# Designing a nanobody against a polymerase beta nucleotidyltransferase domain protein

The target is a polymerase beta nucleotidyltransferase domain-containing protein from unclassified Deltaproteobacteria.

Target sequence: MDAMKDRFISPETRRSIADMARKRGLSLVVLFGSVAANAARPDSDIDIAVKFGDGDSGLPRILEVQEEISGLFQGREVDLSVLDRADPLFMKKIAEQCEFLYAEPGEAAAFLLTAFRRYQDHRKYLDMEREFAADYVKRIAS

Starting nanobody, numbered sequentially along the chain: DVQLVESGGGLVQPGGSLRLSCAASESGFIGHGMAWYRQGPGEQRELVAVILNGDQTYYADSVKGRFTISRDNAKNMVYLLMSNLRPEDTAVYYCNRFLRGPWGQGTQVTVSS

A model of the two together, with the target as the first chain:
């Protein structure tokens, strides 16, 4: 399983991601989804989320990051997301099965703590969505 | 559904050590971040430590330098090694996949002279 993740992200690519993050002012670069979970197929997209250190996630900066990071994963599609204003469900999706490719001091811990706090605050809502989805499946199956 | 059972709690003197264990019923936590949480009397549950699938680890400031989270995927185990324990570490400790419920019974740690 770890060998499959190495096929997606080599040590050289990890170094290049860190260099890009410093150059572009990113405070976090987070791998998530099937690659981070060691569940990727050979043709899986690479799911990456980023956070800008100054909070300025305007479209021009996002596009620059997209172009550079796509070039680091030759022949693979990179699905780029921005962590600024991620809703609780998306933040949970990222945080529960992730790996940090780059993090400024304290940023990774802060992200995980924030994800936990939002999860704890919205736990009733998230549990209700799970129950609703299960009830819906039962209804359409009957 | 993965069942996780915490153990290793007990009564210990300040400055002492304990190792908590978290056993999964099967390999259902591989690919997932794992976390230890704690809840003291009348308090909200607090995140203590996280270990990610790639073995990156993160700690609450209150325990950094004193606690160590680790995992053994071959044995379906997660551990929390607690050193230099303080009375404020007294709590029920819970293990789970990060950001997943429901919660188990936990294991009580009591630090008292």
């Amino acid at each position: 399983m770890d060998a499959m993740k190495d096929r997606f992200i080599s040590p050289e690519t990890r170094r290049s991601i860190a260099d890009m993050a410093r150059k572009r002012g990113l405070s976090l670069v987070v791998l998530f989804g099937s690659v981070a979970a060691n569940a990727a197929r050979p043709d899986s997209d690479i799911d990456i989320a980023v956070k800008f250190g100054d909070g300025d996630s305007g479209l021009p900066r996002i596009l620059e990051v997209q172009e550079e990071i796509s070039g680091l994963f030759q022949g693979r599609e990179v699905d780029l997301s921005v962590l600024d204003r991620a809703d609780p469900l998306f933040m949970k999706k990222i945080a529960e099965q992730c790996e940090f490719l780059y993090a400024e001091p304290g940023e990774a811990a802060a992200f995980l703590l924030t994800a936990f706090r939002r999860y704890q605050d919205h736990r009733k809502y998230l549990d209700m969505e799970r129950e609703f989805a299960a009830d819906y499946v039962k209804r359409i199956a009957s | 559904d993965v069942q996780l059972v915490e153990s290793g709690g007990g009564l210990v003197q300040p400055g002492g050590s304990l190792r908590l264990s978290c056993a999964a019923s099967e390999s259902g936590f591989i690919g997932h971040g794992m976390a230890w949480y704690r809840q003291g009397p009348g308090e909200q549950r607090e995140l203590v430590a996280v270990i990610l699938n790639g073995d990156q680890t993160y700690y609450a400031d209150s325990v950094k330098g004193r606690f160590t989270i680790s995992r053994d995927n071959a044995k379906n185990m997660v551990y929390l090694l607690m050193s230099n324990l303080r009375p404020e570490d007294t709590a029920v400790y819970y293990c789970n996949r990060f950001l997943r419920g429901p919660w188990g019974q936990g294991t009580q740690v009591t630090v008292s002279s």

All structures here, and every verdict on whether binding rises, falls or holds, come from computation rather than measurement.

## CDR3 and the target's helices

The first step changes L to E at position 99 of the nanobody's CDR3, where the leucine rests against the target's K92, A115, F116 and Y119. The variant shows sharply reduced predicted binding, and no reliable pose emerges. A charge is probably costly in such a greasy spot. The parent sequence, meaning the best design so far, changes only when a step improves on it.

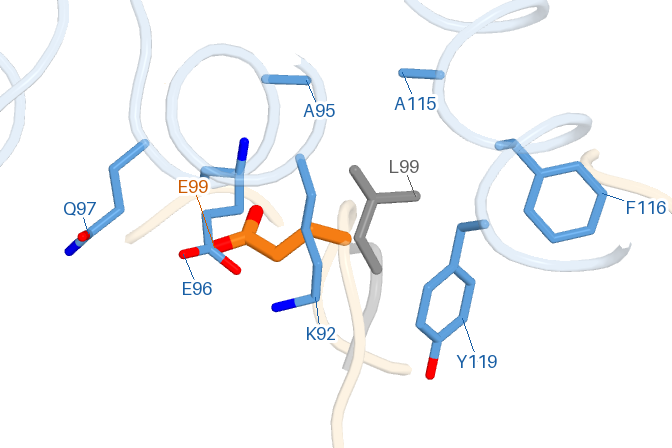
L to E at position 99, laid onto the parent's pose near target K92, F116 and Y119, with the old side chain gray, the new one orange and the target blue. These views use one predicted model apiece and draw its polar contacts as dashes; the text goes by what most predictions agree on, which may be fewer bonds.

Next door comes F to I at position 98, whose ring lies against target A95, L112 and F116. The predicted outcome, with the parent sequence as the point of comparison, is a large loss. The complex cannot be placed with confidence. Isoleucine is hydrophobic too, so the ring's size and flatness likely matter.

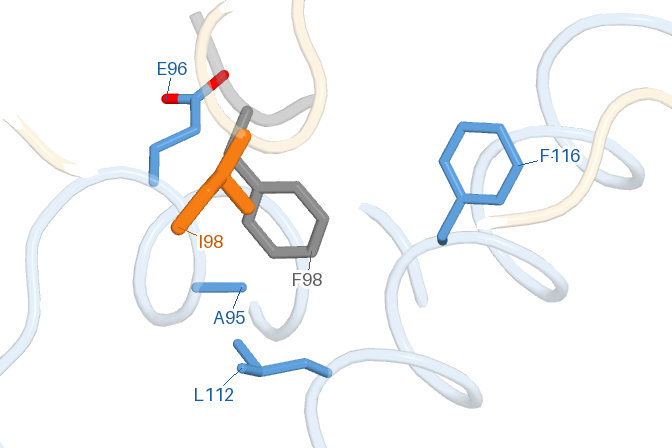
F to I at position 98, with target A95, L112 and F116.

## CDR2 and its neighboring loops

In CDR2, Y to D at position 58 replaces a ring that covers target F100, A108, A109 and L112. The modelled complex binds far less tightly than the parent's. Aspartate reaches only A109, and the nanobody's L47 loses target L113. A short, charged side chain seems a poor cover for this nonpolar patch.

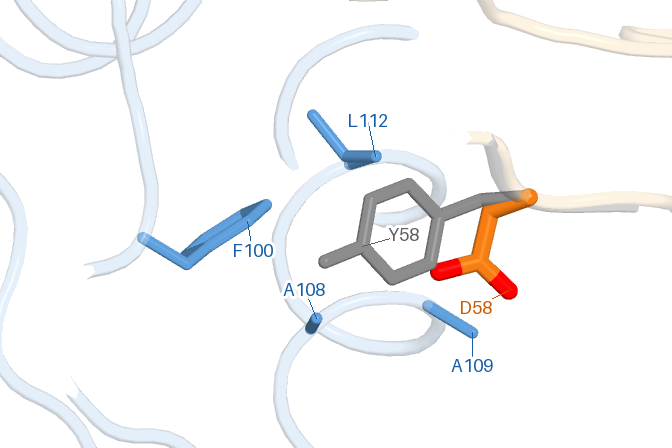
Y to D at position 58, with target F100, A108, A109 and L112.

The next step pairs G to T at position 31, in CDR1, with Q to N at position 56. The glycine's backbone hydrogen bonds to target Q97, while the glutamine leans on target F100 and bonds to its backbone. When both are applied, binding should weaken greatly. Neither new residue keeps a stable contact, and the nanobody's G33, L52 and F98 each lose one. Crowding at 31 or shorter reach at 56 could be responsible.

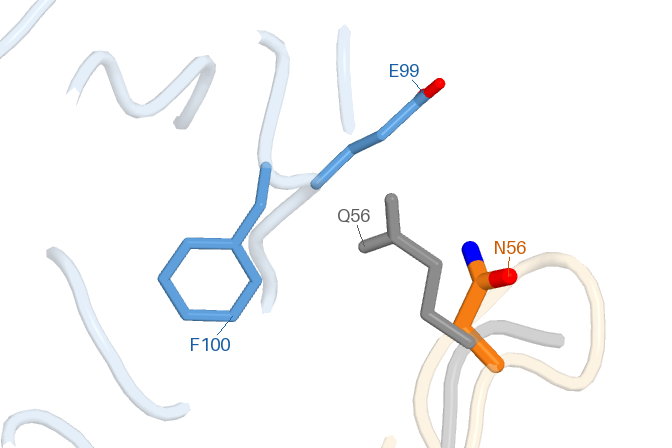
Q to N at position 56, with target E99 and F100.

N to D at position 53 arrives with L to G at position 99. The asparagine hydrogen bonds to the backbone of target A36, and the leucine sits against the helical patch around target F116. Relative to the parent sequence, predicted binding deteriorates badly. The nanobody adopts another pose, with D53 against target F90 and near the like charges of target D47 and D79, and G99 grazing target Q66. Removing both a hydrogen bond donor and a hydrophobic anchor may undo the original fit.

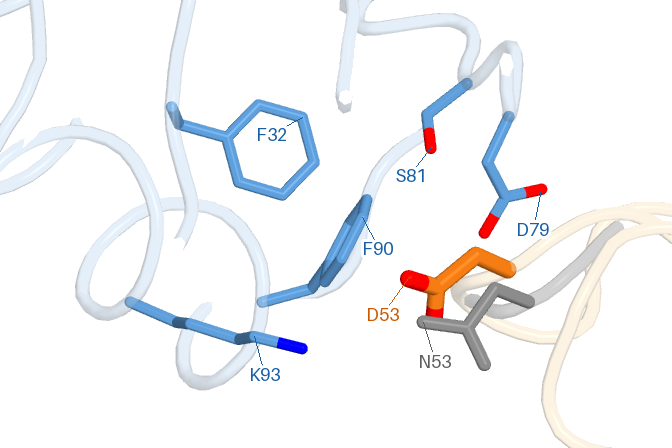
N to D at position 53, with the old binder laid onto the variant's pose near target D79 and F90.

Next are I to S at position 30, which has no lasting target contact, and Y to F at position 58, the ring over target F100, A108, A109 and L112. This variant shows improved predicted binding and becomes the parent sequence. F58 keeps the same partners and S30 makes no firm contact, so the contacts don't explain the gain or say which mutation earns it. The tyrosine's hydroxyl does appear dispensable.

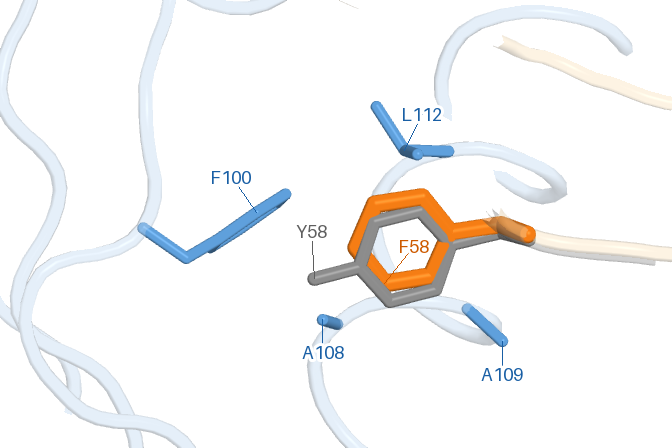
Y to F at position 58, with target F100, A108, A109 and L112.

## Across the three loops

L to N at position 99 again replaces the leucine touching target K92, A115, F116 and Y119. The computed outcome against the new parent is a loss. The pose shifts, putting N99 against target Q66. Asparagine is neutral and close to leucine in size, which suggests that the original site needs nonpolar character.

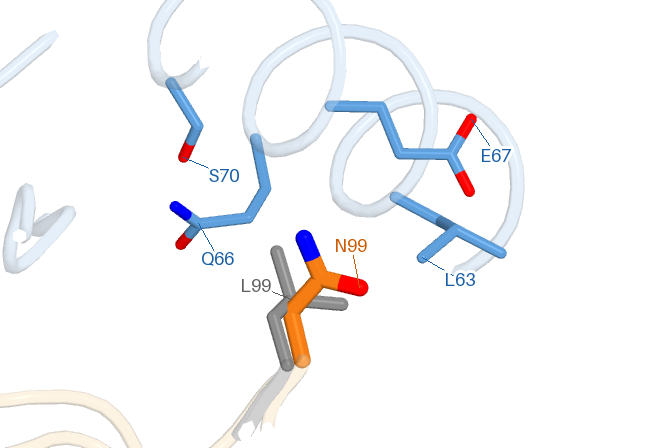
L to N at position 99, with the old binder laid onto the variant's pose near target Q66 and E67.

This step combines G to V at position 31, F to L at position 58 and L to W at position 99. The old residues supply the backbone bond to target Q97, the ring on target F100 and the packing around target F116, respectively. The complex is predicted to bind far less tightly, and no trustworthy pose is found. All three replacements are hydrophobic, so shape may be the trouble, though the blame cannot be divided.

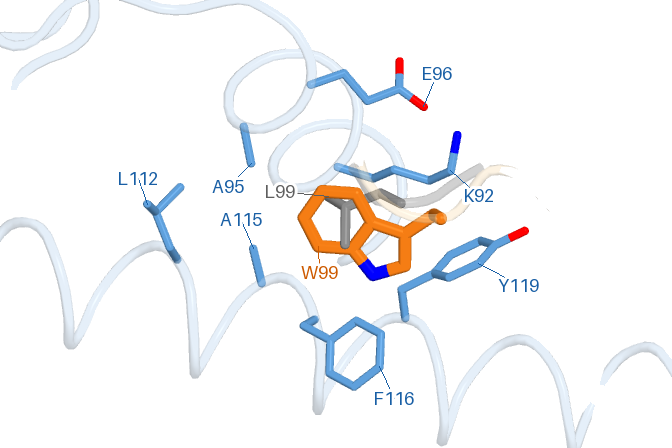
L to W at position 99, with target K92, A115, F116 and Y119.

Q to H at position 56 alters the side chain that rests on target F100 and bonds to its backbone. With this mutation, binding is expected to weaken. Histidine only brushes target E99, and the nanobody's R45 is no longer near target R123. Like the earlier asparagine, it probably lacks glutamine's flexible reach.

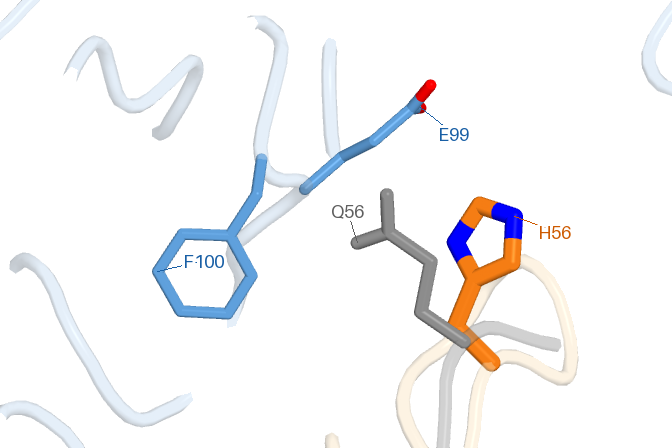
Q to H at position 56, with target E99 and F100.

G to L at position 33 comes with L to E at position 52. The glycine makes a backbone-to-backbone hydrogen bond with target E96, and the leucine lies against target C98 and F100. Relative to the parent sequence, computed binding falls steeply, leaving no dependable pose. Bulk at 33 may keep the backbones apart, or the charge at 52 may resist burial.

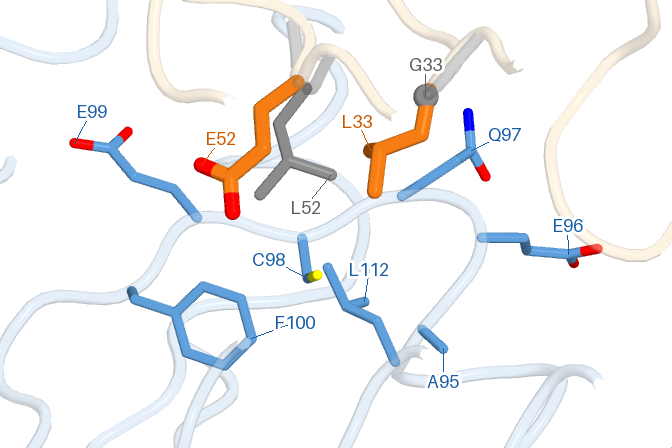
G to L at position 33 and L to E at position 52, laid onto the parent's pose near target E96, C98 and F100.

Next come L to P at position 52, F to Y at position 98 and R to P at position 100. The leucine touches target C98 and F100, and the phenylalanine target A95, L112 and F116. The arginine forms a salt bridge with target E96 but sits near the positive K92 and R130. The variant shows reduced predicted binding.

Y98 keeps its packing and adds bonds to the backbone of target L112 and F116, while P100 meets target F116, Y119 and R123. However, P52 makes only glancing contacts, and the framework's R45 and L47 lose target Q120 and L113. The new contacts apparently do not repay those losses.

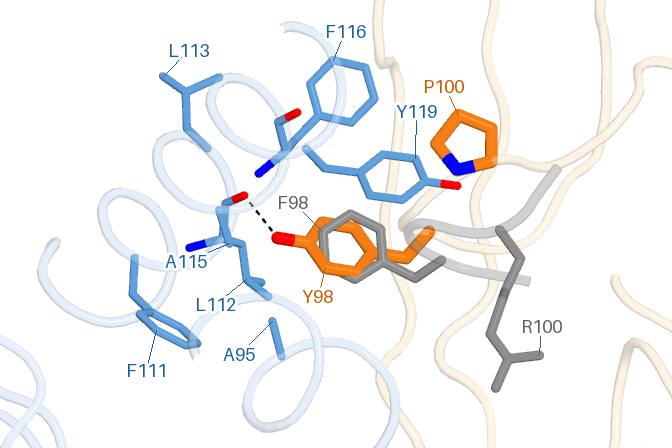
F to Y at position 98 and R to P at position 100, with target L112, F116 and Y119.

## The rim of the interface

G to D at position 101 adds a side chain where the nanobody has only a backbone bond to target Y119. The predicted outcome is a gain, and D101 joins the parent sequence. It hydrogen bonds to Y119 and settles against target R123 in a salt bridge. This acid probably helps because it has a positive partner within reach.

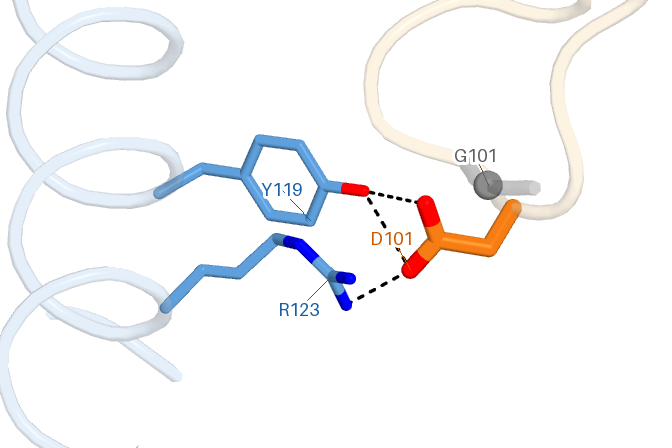
G to D at position 101, with target Y119 and R123.

G to Y at position 54 is paired with D to L at position 101. The glycine just skims target K5, and the aspartate holds target Y119 and R123. The modelled complex binds much less tightly than the parent's. Y54 lies against target A36 and E99, while L101 still touches R123 but loses the salt bridge and hydrogen bond. That plausibly hurts, though the bulky tyrosine may contribute.

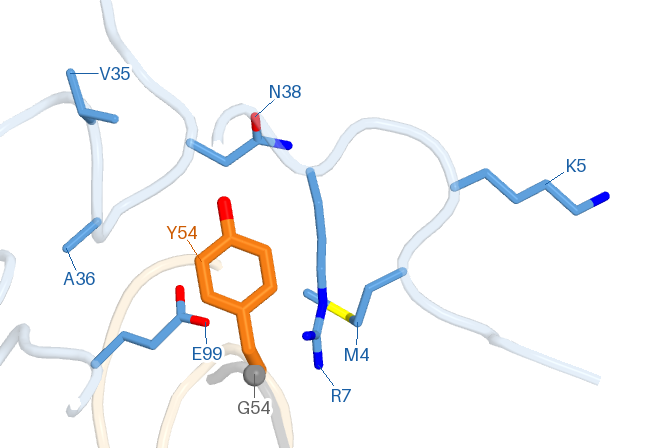
G to Y at position 54, with target K5, A36 and E99.

## CDR1 and CDR2 along the target's strand

L to F at position 52 enlarges the residue touching target C98 and F100. Binding should weaken, according to the prediction. The ring keeps C98 and trades F100 for L112, while the nanobody's V50 loses L112 and its N53 loses the bond to target A36. The extra bulk seems to displace its neighbors.

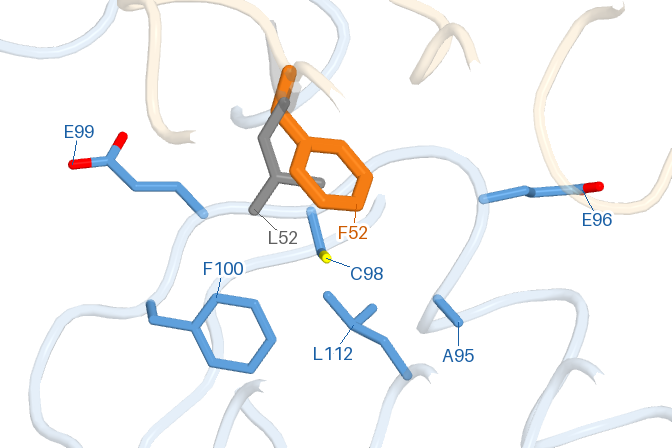
L to F at position 52, with target C98, F100 and L112.

G to V at position 31, now on its own, replaces the glycine whose backbone bonds to target Q97. Relative to the parent sequence, predicted binding declines. Valine touches target A37, but the bond is gone, as it is with threonine. A branched side chain probably disturbs a backbone arrangement that glycine allows.

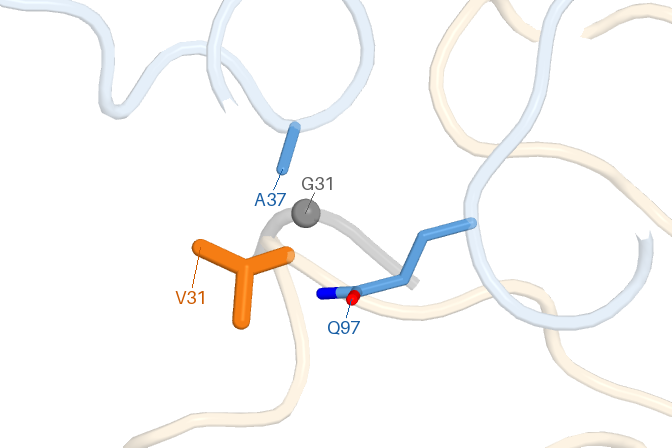
G to V at position 31, with target A37 and Q97.

F to P at position 58 swaps out the ring spanning target F100, A108, A109 and L112. The variant shows reduced binding in the prediction. Proline keeps only A109 and L112. Together with the aspartate result, this suggests that the patch needs a broad aromatic cover.

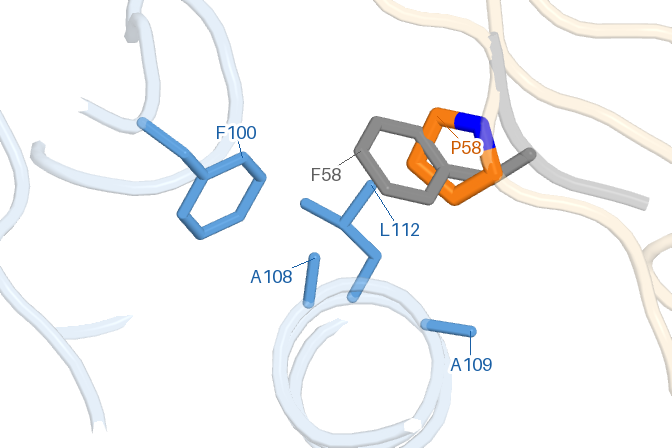
F to P at position 58, with target F100, A108, A109 and L112.

Three adjacent mutations follow: L to N at position 52, N to T at position 53 and G to A at position 54. The old residues respectively touch target C98 and F100, bond to the A36 backbone and skim K5. The computed outcome is a gain, and all three enter the parent sequence.

N52 rests on target C98 and bonds to its backbone. T53 bonds to the backbone of both A36 and C98 and touches Q97, while A54 meets target E99. Compact, neutral side chains appear to suit this exposed backbone, though no single mutation can be credited.

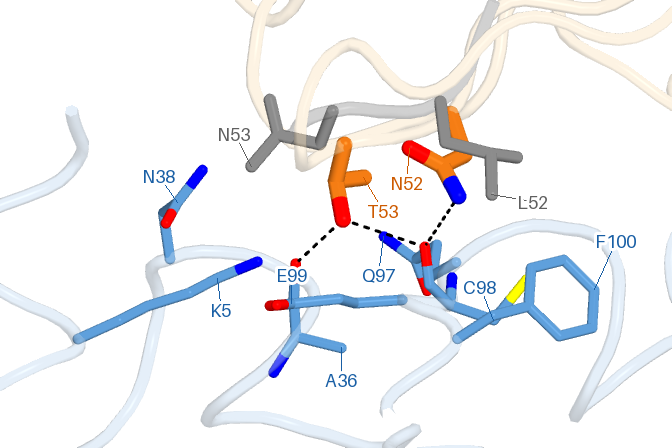
L to N at position 52 and N to T at position 53, with target A36, Q97 and C98.

Then come S to R at position 30, N to D at position 52 and T to D at position 53. The serine grazes target N38, and the other two supply the bonds to target C98 and A36. The complex is predicted to bind far less tightly than the parent's. R30 and D53 find no stable partner, D52 hardly reaches C98, and the nanobody's Q56 stops packing against target F100. Charged aspartates cannot donate hydrogen bonds to backbone carbonyls, a likely cause, though the arginine's share is unknown.

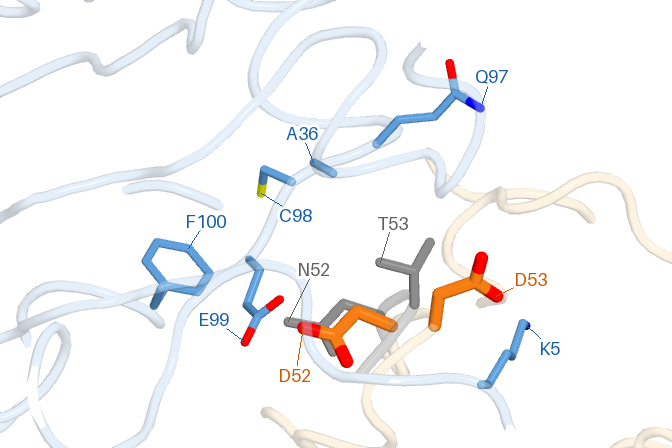
N to D at position 52 and T to D at position 53, with target A36, C98 and E99.

## What this target wants from a binder

The best design carries S30, N52, T53, A54, F58 and D101. It is predicted to bind far better than the starting nanobody, with a confidently modelled interface.

Final sequence: DVQLVESGGGLVQPGGSLRLSCAASESGFSGHGMAWYRQGPGEQRELVAVINTADQTFYADSVKGRFTISRDNAKNMVYLLMSNLRPEDTAVYYCNRFLRDPWGQGTQVTVSS

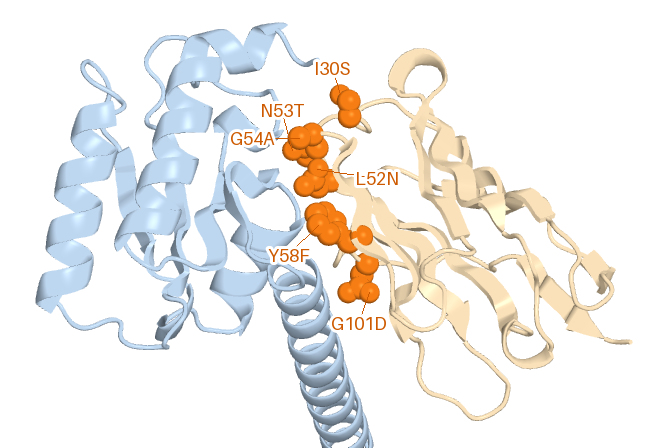
The final complex, with the target pale blue, the binder pale orange and side chains that differ from the start as orange spheres.

The predictions favor a well-fitted hydrophobic center. That means aromatic rings at nanobody positions 58 and 98, on either side of target L112, and leucine at 99 against target F116 and Y119. The nanobody's Y37, L47 and V50 back this up, though none was varied.

Around that center, they favor contacts with the target's backbone: neutral hydrogen bond donors at 52 and 53, a small neighbor at 54, and glutamine at 56 to reach target F100. Glycine at 31 preserves the bond to target Q97, and, with less evidence, glycine at 33 preserves the one to target E96. At the rim, position 101 suits an aspartate facing target R123.

The predictions argue against polar residues at 99, losing the aromatic ring at 58 or 98, and bulk at 31 or 52. Acids at 52 and 53 are also best avoided, although they were tried only alongside other mutations.